Q: What surface does this antibody Fv cover on its target, a VapC9 PIN-like domain-containing protein from unclassified Candidatus Bathyarchaeota?

Target: MPYRVILDSNFLFLVVSTKLDIFSEIENIIPGRVQFCIADLVRKELVKLSLKKSEVGRKAEFALRLVDKCDNVKIESKDFEKVDDALVRFAGKNEVIVATSDKELRHRLRDINVPVIYVRGRSRVELEGFPLKCGG

Starting antibody: VH: EVQLVESGGGLVQPGGSLRLSCAASGFPFFFFDMNWVRQAPGKGLEWVGQIESDLDGYTTHYAESVKGRFTISRDDSKNSLYLQMNSLKTEDTAVYYCARDSGFNGGLDYWGQGTTVTVSS VL: DIVMTQTPLSLSVTPGQPASISCKSSQSLVDSDGDNLLNWVLQKPGQSPQRLIYEASNRASGVPDRFSGSGSGTDFTLKISRVEAEDVGVYYCMQSLELPTFGQGTKLEIK

A model of the two together, with the target as the first chain:
């Protein structure tokens, strides 16, 4: 029943940097209930980054706090598989929407008809593609 | 589901003090800058001050009319915003609103219901 | 400080007729991305303020499409294509390029 939206790390860093209310913005453009999700491998990456004493570490800590109540999605990675490759493979086999600020990842997802949410400029959330509801 | 609820208003004499609270719910309060705005009886809206998020070091900013007398603070663990008002004057009589800063989307996107402060002899 | 000036300060409109409110800022409201950081806020009688328009022309969620904002730089306009009874209240423009400042307000009444 709900649309599953998977938040990637580059999207989250943009959101923290711009203080965009992504939950409200995404809910406004999706026709129905939204389930916000984060991949386990993305959450692990953020935890590692948050240990750094740097601006990136502070932003990662904020991103983790922001997504604390999001649902986890397990994406099994293959040996030497990059995070983006695993996400494309998962999204190709599951009915999900992916939120990303990475143009290359967006094009790869659109090539396999996965709907993509991205930030246009610094203040607008846009949807590219036709979302199908997740069985719910 | 975003809710902002002010409290702590009342009647106080000139020179007195009062502390307002704003309870936030339905959004990740720690993430957002927060503002106080007031409206004197029969008058327009006047910005009072702002406190930034922890990411920006909780920096505060004040309108010149209240600088040195008012102090904004927040407690992210309690999802609460505060306004400490000292050395109150009759011209501080107003309804006080808390409002969420919408960041790069622009402006103040959610407002509370307001709490009334009356400074009178 | 950026000064915001609204005209008119009061407006009386027959239901179903259009209304237009002007807002002028003492300096440009264009940010580094080219966006105009001008907002319109409505305060209905006995209610708290609510955002109508952000970034000069974007309607906030739930705002009817009869409301439209336009303008750039220092000159901005809020238009209501057909005024309805629930539109009564005071309309404020507000800049968010810097720390917020408000216009004086425009009171809209039904005639």

A: It covers a helical patch including target Val15, Val16, Phe62 and Leu66, the loop from Lys19 to Asp21, and an edge around Arg122 and Ser123. Numbering is sequential along each chain rather than by an antibody scheme. All structures and binding effects here are computed, and would need experiments to confirm them.

Q: Heavy-chain Phe30, in CDR-H1, rests against target Phe62, Arg65 and Leu66. How does F30E fare compared with the starting design?

A: It is predicted to fare far worse. No reliable pose emerges, but a charged carboxylate is probably a poor substitute for a ring on this largely nonpolar patch.

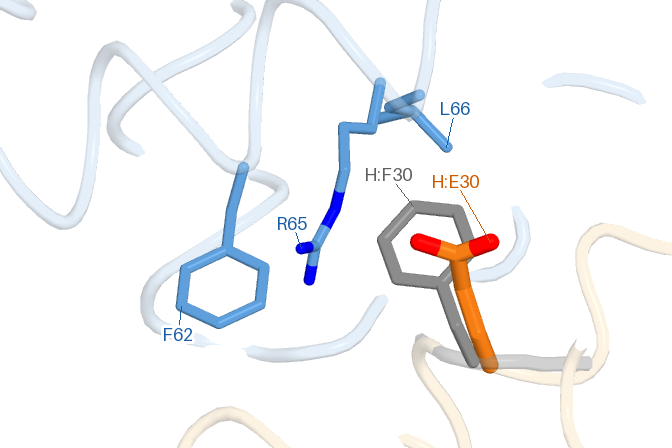
Heavy-chain F30E, with the old side chain gray, the new one orange, and target Phe62, Arg65 and Leu66 blue. Dashes in these pictures mark polar contacts in a single prediction; the discussion ignores those that don't recur across predictions.

Q: Heavy-chain Asp56, in CDR-H2, forms a salt bridge with target Lys19. Does D56Y weaken the interaction?

A: Yes, the predicted interaction is much weaker. The tyrosine's placement is uncertain, though losing a negative charge beside the lysine is a likely cause.

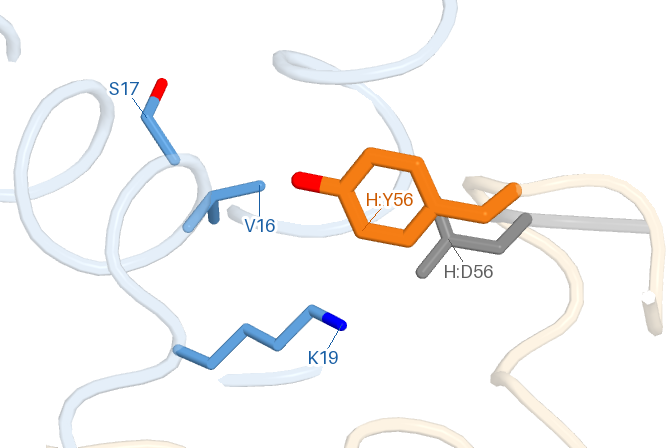
Heavy-chain D56Y with target Val16, Ser17 and Lys19.

Q: Heavy-chain Gly103, in CDR-H3, only grazes target Thr18 and Lys19. Should G103T go into affinity maturation?

A: No, it is expected to undermine binding. There is no dependable structure to explain why; the loop may need glycine's small size or backbone freedom.

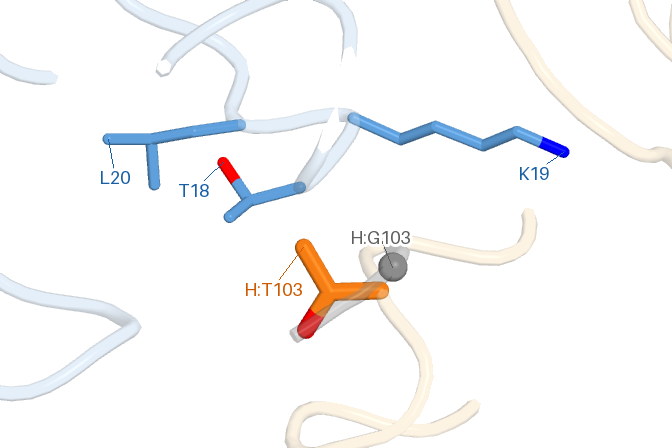
Heavy-chain G103T with target Thr18, Lys19 and Leu20.

Q: Next door, heavy-chain Phe104 lies against target Thr18 and Arg122. How does F104D compare with the start?

A: It fares far better in the predictions and becomes the best design so far. The aspartate still touches Thr18, makes a backbone-to-backbone hydrogen bond with it, and forms a salt bridge with Arg122. Light-chain Asp33 loses its own bridge to that arginine, while heavy-chain Asn105 gains contact with target Leu20. An acid seems to suit this polar, positively charged spot better than a ring.

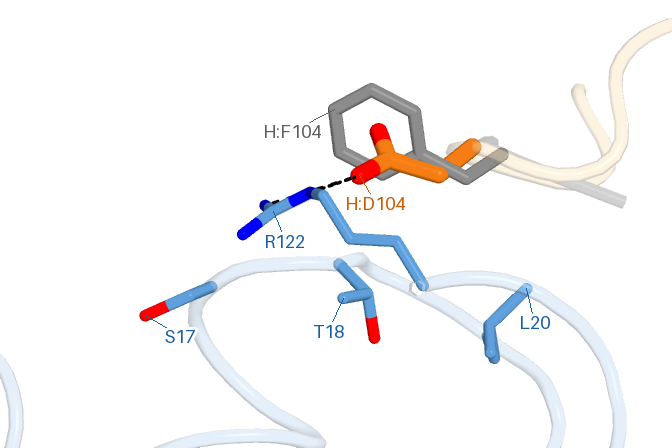
Heavy-chain F104D with target Ser17, Thr18, Leu20 and Arg122.

Q: With F104D carried forward, heavy-chain Arg100 in CDR-H3 has a salt bridge to target Asp21. Does R100M loosen the interaction?

A: Yes, computed binding falls sharply. The complex cannot be modelled with confidence, but methionine offers length without charge, which suggests that the charge pair matters.

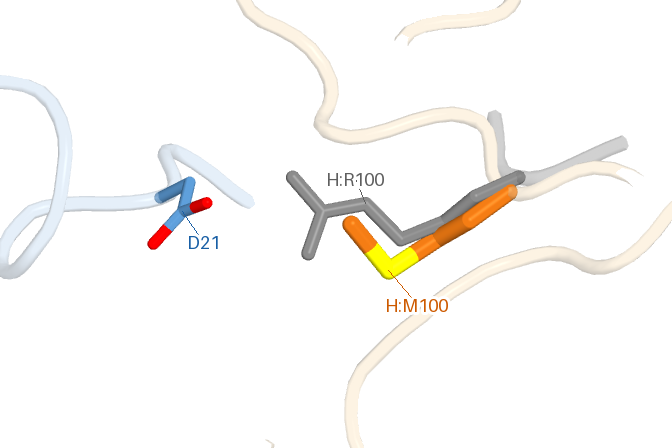
Heavy-chain R100M with target Asp21.

Q: Heavy-chain Phe31, in CDR-H1, nestles among target Val15, Val16, Lys19, Phe62 and Leu66. Does F31I belong in a maturation round?

A: No, it is predicted to damage binding severely. Its new contacts are uncertain. Isoleucine is also hydrophobic, but its shorter, branched shape probably cannot fill the space the ring occupies.

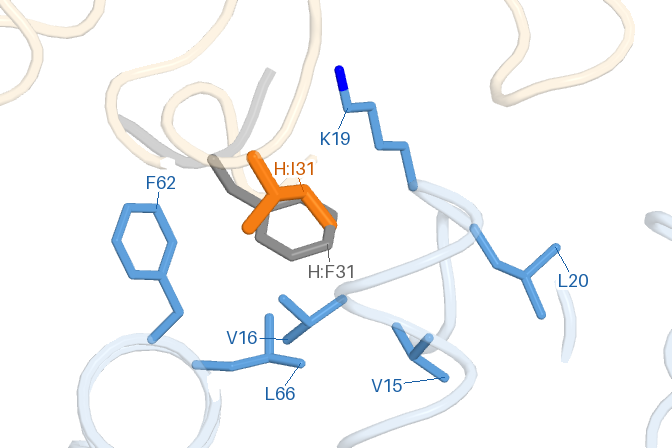
Heavy-chain F31I with target Val15, Val16, Lys19, Phe62 and Leu66.

Q: In the same loop, heavy-chain Pro28 touches target Leu66. How does P28Q fare against the best design so far?

A: About equally in predicted binding, so the change is not kept. Glutamine touches Leu66 and hydrogen-bonds to its backbone, and heavy-chain Leu55 gains contact with target Lys59. The new bond may merely replace one with water.

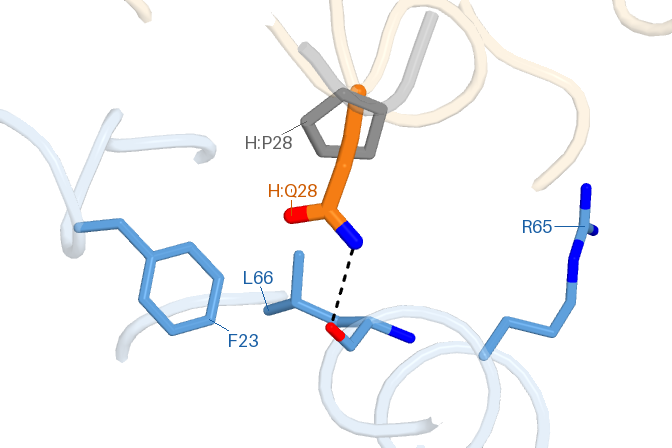
Heavy-chain P28Q with target Phe23, Arg65 and Leu66.

Q: Heavy-chain Asp33, also in CDR-H1, sits against target Lys19 and forms a salt bridge with it. Does D33W weaken the interaction?

A: Yes, the modelled interaction weakens greatly. Tryptophan still touches the lysine but cannot pair with its charge, which is the likely problem. Elsewhere, heavy-chain Asn105 loses target Leu20. Heavy-chain Asp54 reaches target Phe62 and light-chain Asp33 regains its bridge to target Arg122, evidently without making up the loss.

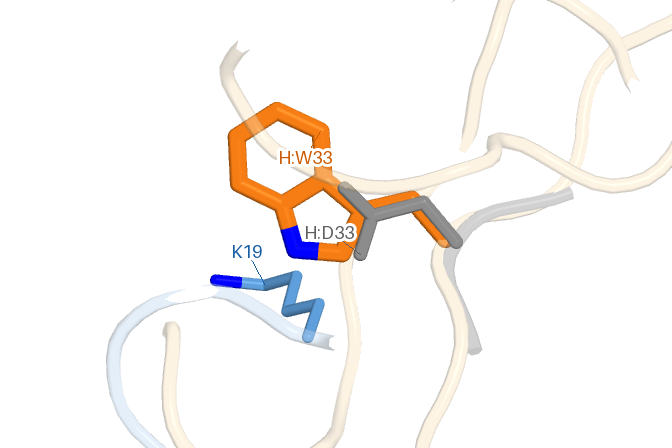
Heavy-chain D33W with target Lys19.

Q: Heavy-chain Asn105, in CDR-H3, contacts target Leu20 and Ser123. Should N105R go into affinity maturation?

A: Yes, it is predicted to boost binding, and it joins F104D in the best design so far. Arginine forms a salt bridge with target Glu25, stays against Ser123 and hydrogen-bonds to that serine's backbone. Heavy-chain Ser53 also gains a hydrogen bond to target Lys19. A long, positive side chain reaching the glutamate plausibly explains the gain.

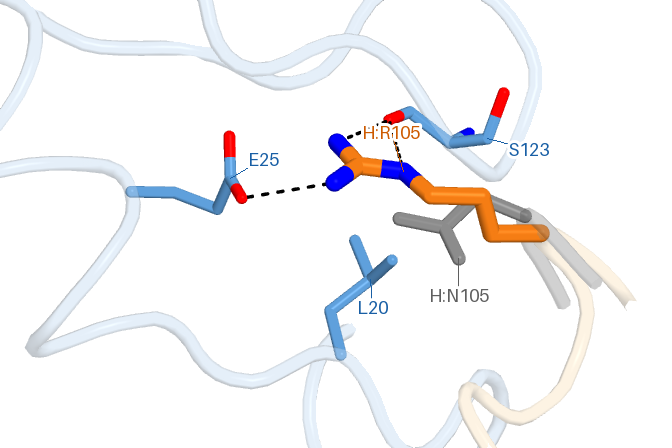
Heavy-chain N105R with target Leu20, Glu25 and Ser123.

Q: Light-chain Asn58, in CDR-L2, hydrogen-bonds to target Arg124. How does N58D compare with that updated design?

A: The two are predicted to fare about equally, so asparagine stays. The hydrogen bond becomes a salt bridge, while heavy-chain Arg105 loses its packing against target Ser123. These effects may offset each other.

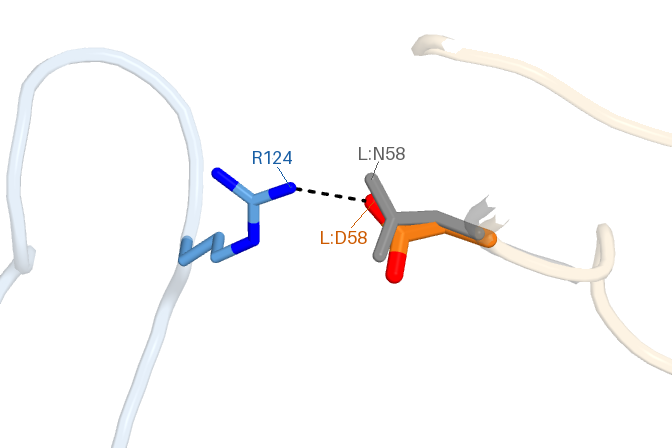
Light-chain N58D with target Arg124.

Q: The next trial returns to heavy-chain Asp33 and its salt bridge with target Lys19. Does D33E weaken binding?

A: No, computed binding is essentially unaffected, and aspartate is retained. Glutamate preserves both the contact and the bridge, although heavy-chain Ser53 loses its hydrogen bond to the lysine. Taken with the tryptophan result, this suggests that charge matters more here than exact length.

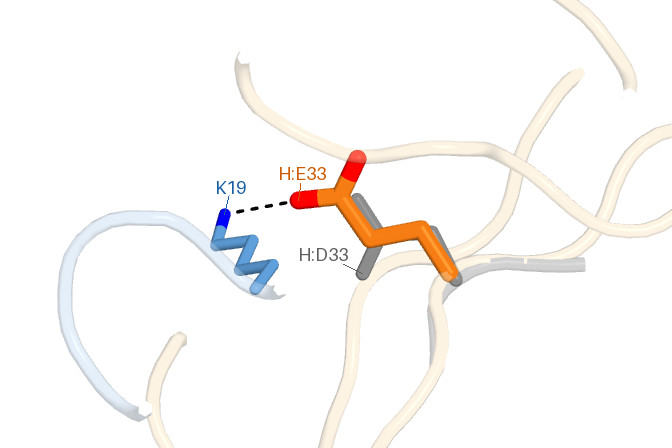
Heavy-chain D33E with target Lys19.

Q: Heavy-chain Phe30 still lies against target Phe62, Arg65 and Leu66. Is F30I worth taking into maturation?

A: No, it is expected to undermine binding badly. Of those three partners, isoleucine keeps only Arg65. Heavy-chain Phe32 and Asp54 pick up target Leu20 and Phe62 respectively, and heavy-chain Ser53 loses its bond to target Lys19. Being nonpolar is apparently not enough without the ring's reach.

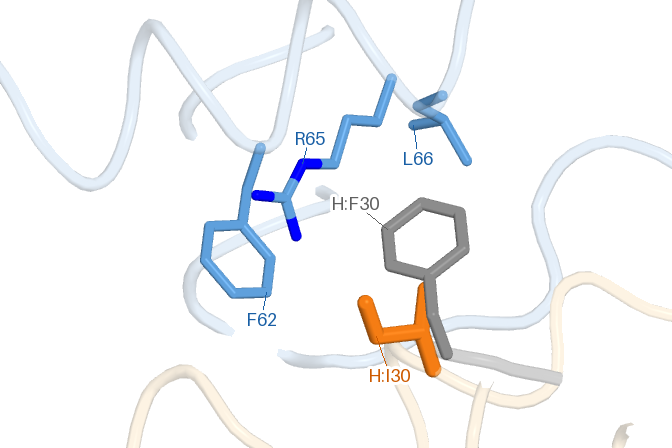
Heavy-chain F30I with target Phe62, Arg65 and Leu66.

Q: Starting from that same phenylalanine and its contacts, how does heavy-chain F30Y fare?

A: It is predicted to fare worse than the best design so far. The ring still meets target Phe62 and Arg65, and tyrosine hydrogen-bonds to the backbone of Arg65 and Leu66, but no longer packs against Leu66. Those bonds may not repay the cost of stripping water from the hydroxyl and fitting it in.

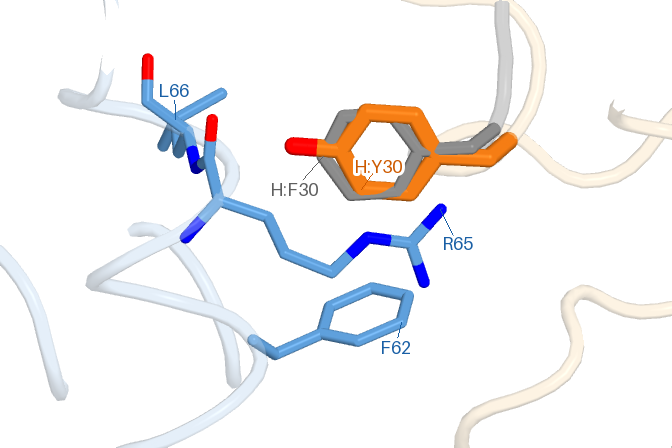
Heavy-chain F30Y with target Phe62, Arg65 and Leu66.

Q: Back at heavy-chain Pro28, which touches target Leu66, does P28V weaken the interaction?

A: No, the predicted interaction hardly shifts, and proline stays. Valine keeps the Leu66 contact, while heavy-chain Phe30 loses its own. Since glutamine is also tolerated, this position appears undemanding.

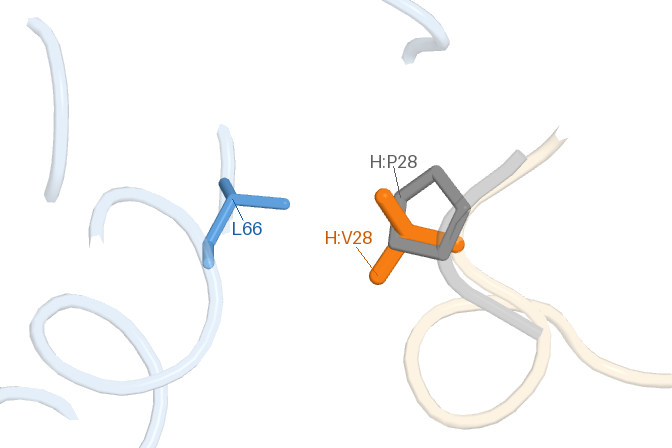
Heavy-chain P28V with target Leu66.

Q: Heavy-chain Gly103 lightly brushes target Thr18 and Lys19. Should G103Y go into the maturation round?

A: No, predicted binding is far poorer. As with threonine, no trustworthy pose is available. Both results fit a position with little room for a side chain, or a loop shape that depends on glycine.

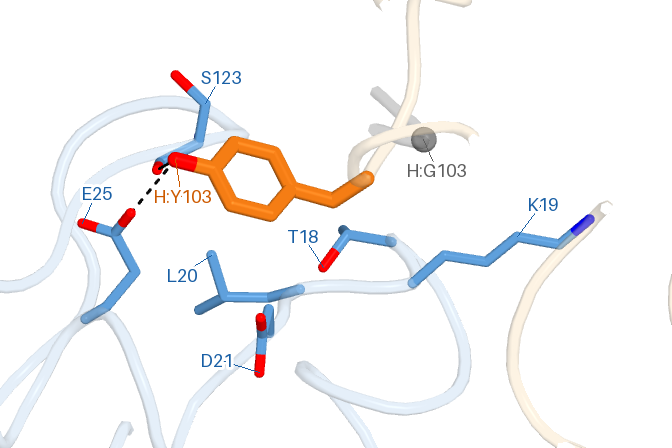
Heavy-chain G103Y with target Thr18, Lys19, Leu20, Asp21, Glu25 and Ser123.

Q: Heavy-chain Ser53, in CDR-H2, hydrogen-bonds to target Lys19. How does S53N fare against the best design so far?

A: It fares better in the predictions and is kept. Asparagine rests against target Phe62 instead of bonding to the lysine, and heavy-chain Asp54 loses a salt bridge with target Arg65. These contacts do not clearly explain the gain.

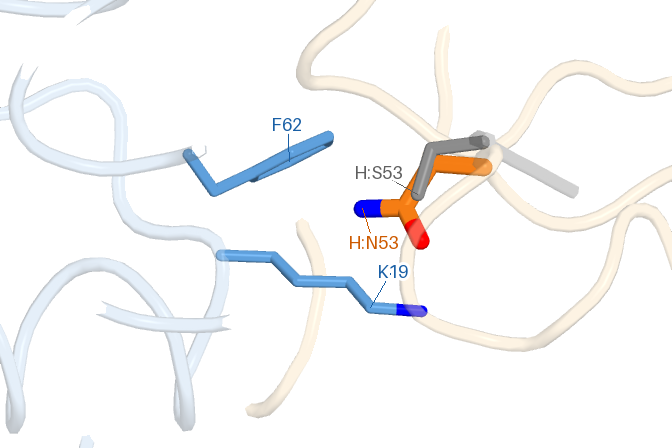
Heavy-chain S53N with target Lys19 and Phe62.

Q: Which design ranks best overall?

A: The one carrying heavy-chain S53N, F104D and N105R, with the light chain unchanged. It is predicted to bind far better than the start, and its interface is modelled with confidence.

Its sequence: VH: EVQLVESGGGLVQPGGSLRLSCAASGFPFFFFDMNWVRQAPGKGLEWVGQIENDLDGYTTHYAESVKGRFTISRDDSKNSLYLQMNSLKTEDTAVYYCARDSGDRGGLDYWGQGTTVTVSS VL: DIVMTQTPLSLSVTPGQPASISCKSSQSLVDSDGDNLLNWVLQKPGQSPQRLIYEASNRASGVPDRFSGSGSGTDFTLKISRVEAEDVGVYYCMQSLELPTFGQGTKLEIK

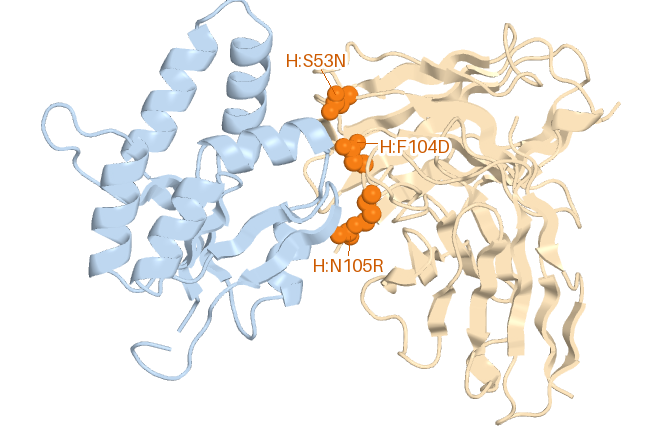
The whole final complex, with the target pale blue, the binder pale orange, and side chains that differ from the start as orange spheres.

Q: What does this target want from a binder?

A: The predictions favor phenylalanines at heavy-chain 30 and 31, covering the helical patch around target Phe62 and Leu66. They also favor matched charges: heavy-chain acids at 33 and 56 for target Lys19, heavy-chain Asp104 for target Arg122, and heavy-chain Arg100 and Arg105 for target Asp21 and Glu25. Asparagine is preferred to serine at heavy-chain 53, while heavy-chain 28 and light-chain 58 tolerate the changes tried.

They argue against replacing either phenylalanine, even with a similar residue, removing the charge at heavy-chain 33, 56 or 100, or putting a bulkier residue in place of heavy-chain Gly103.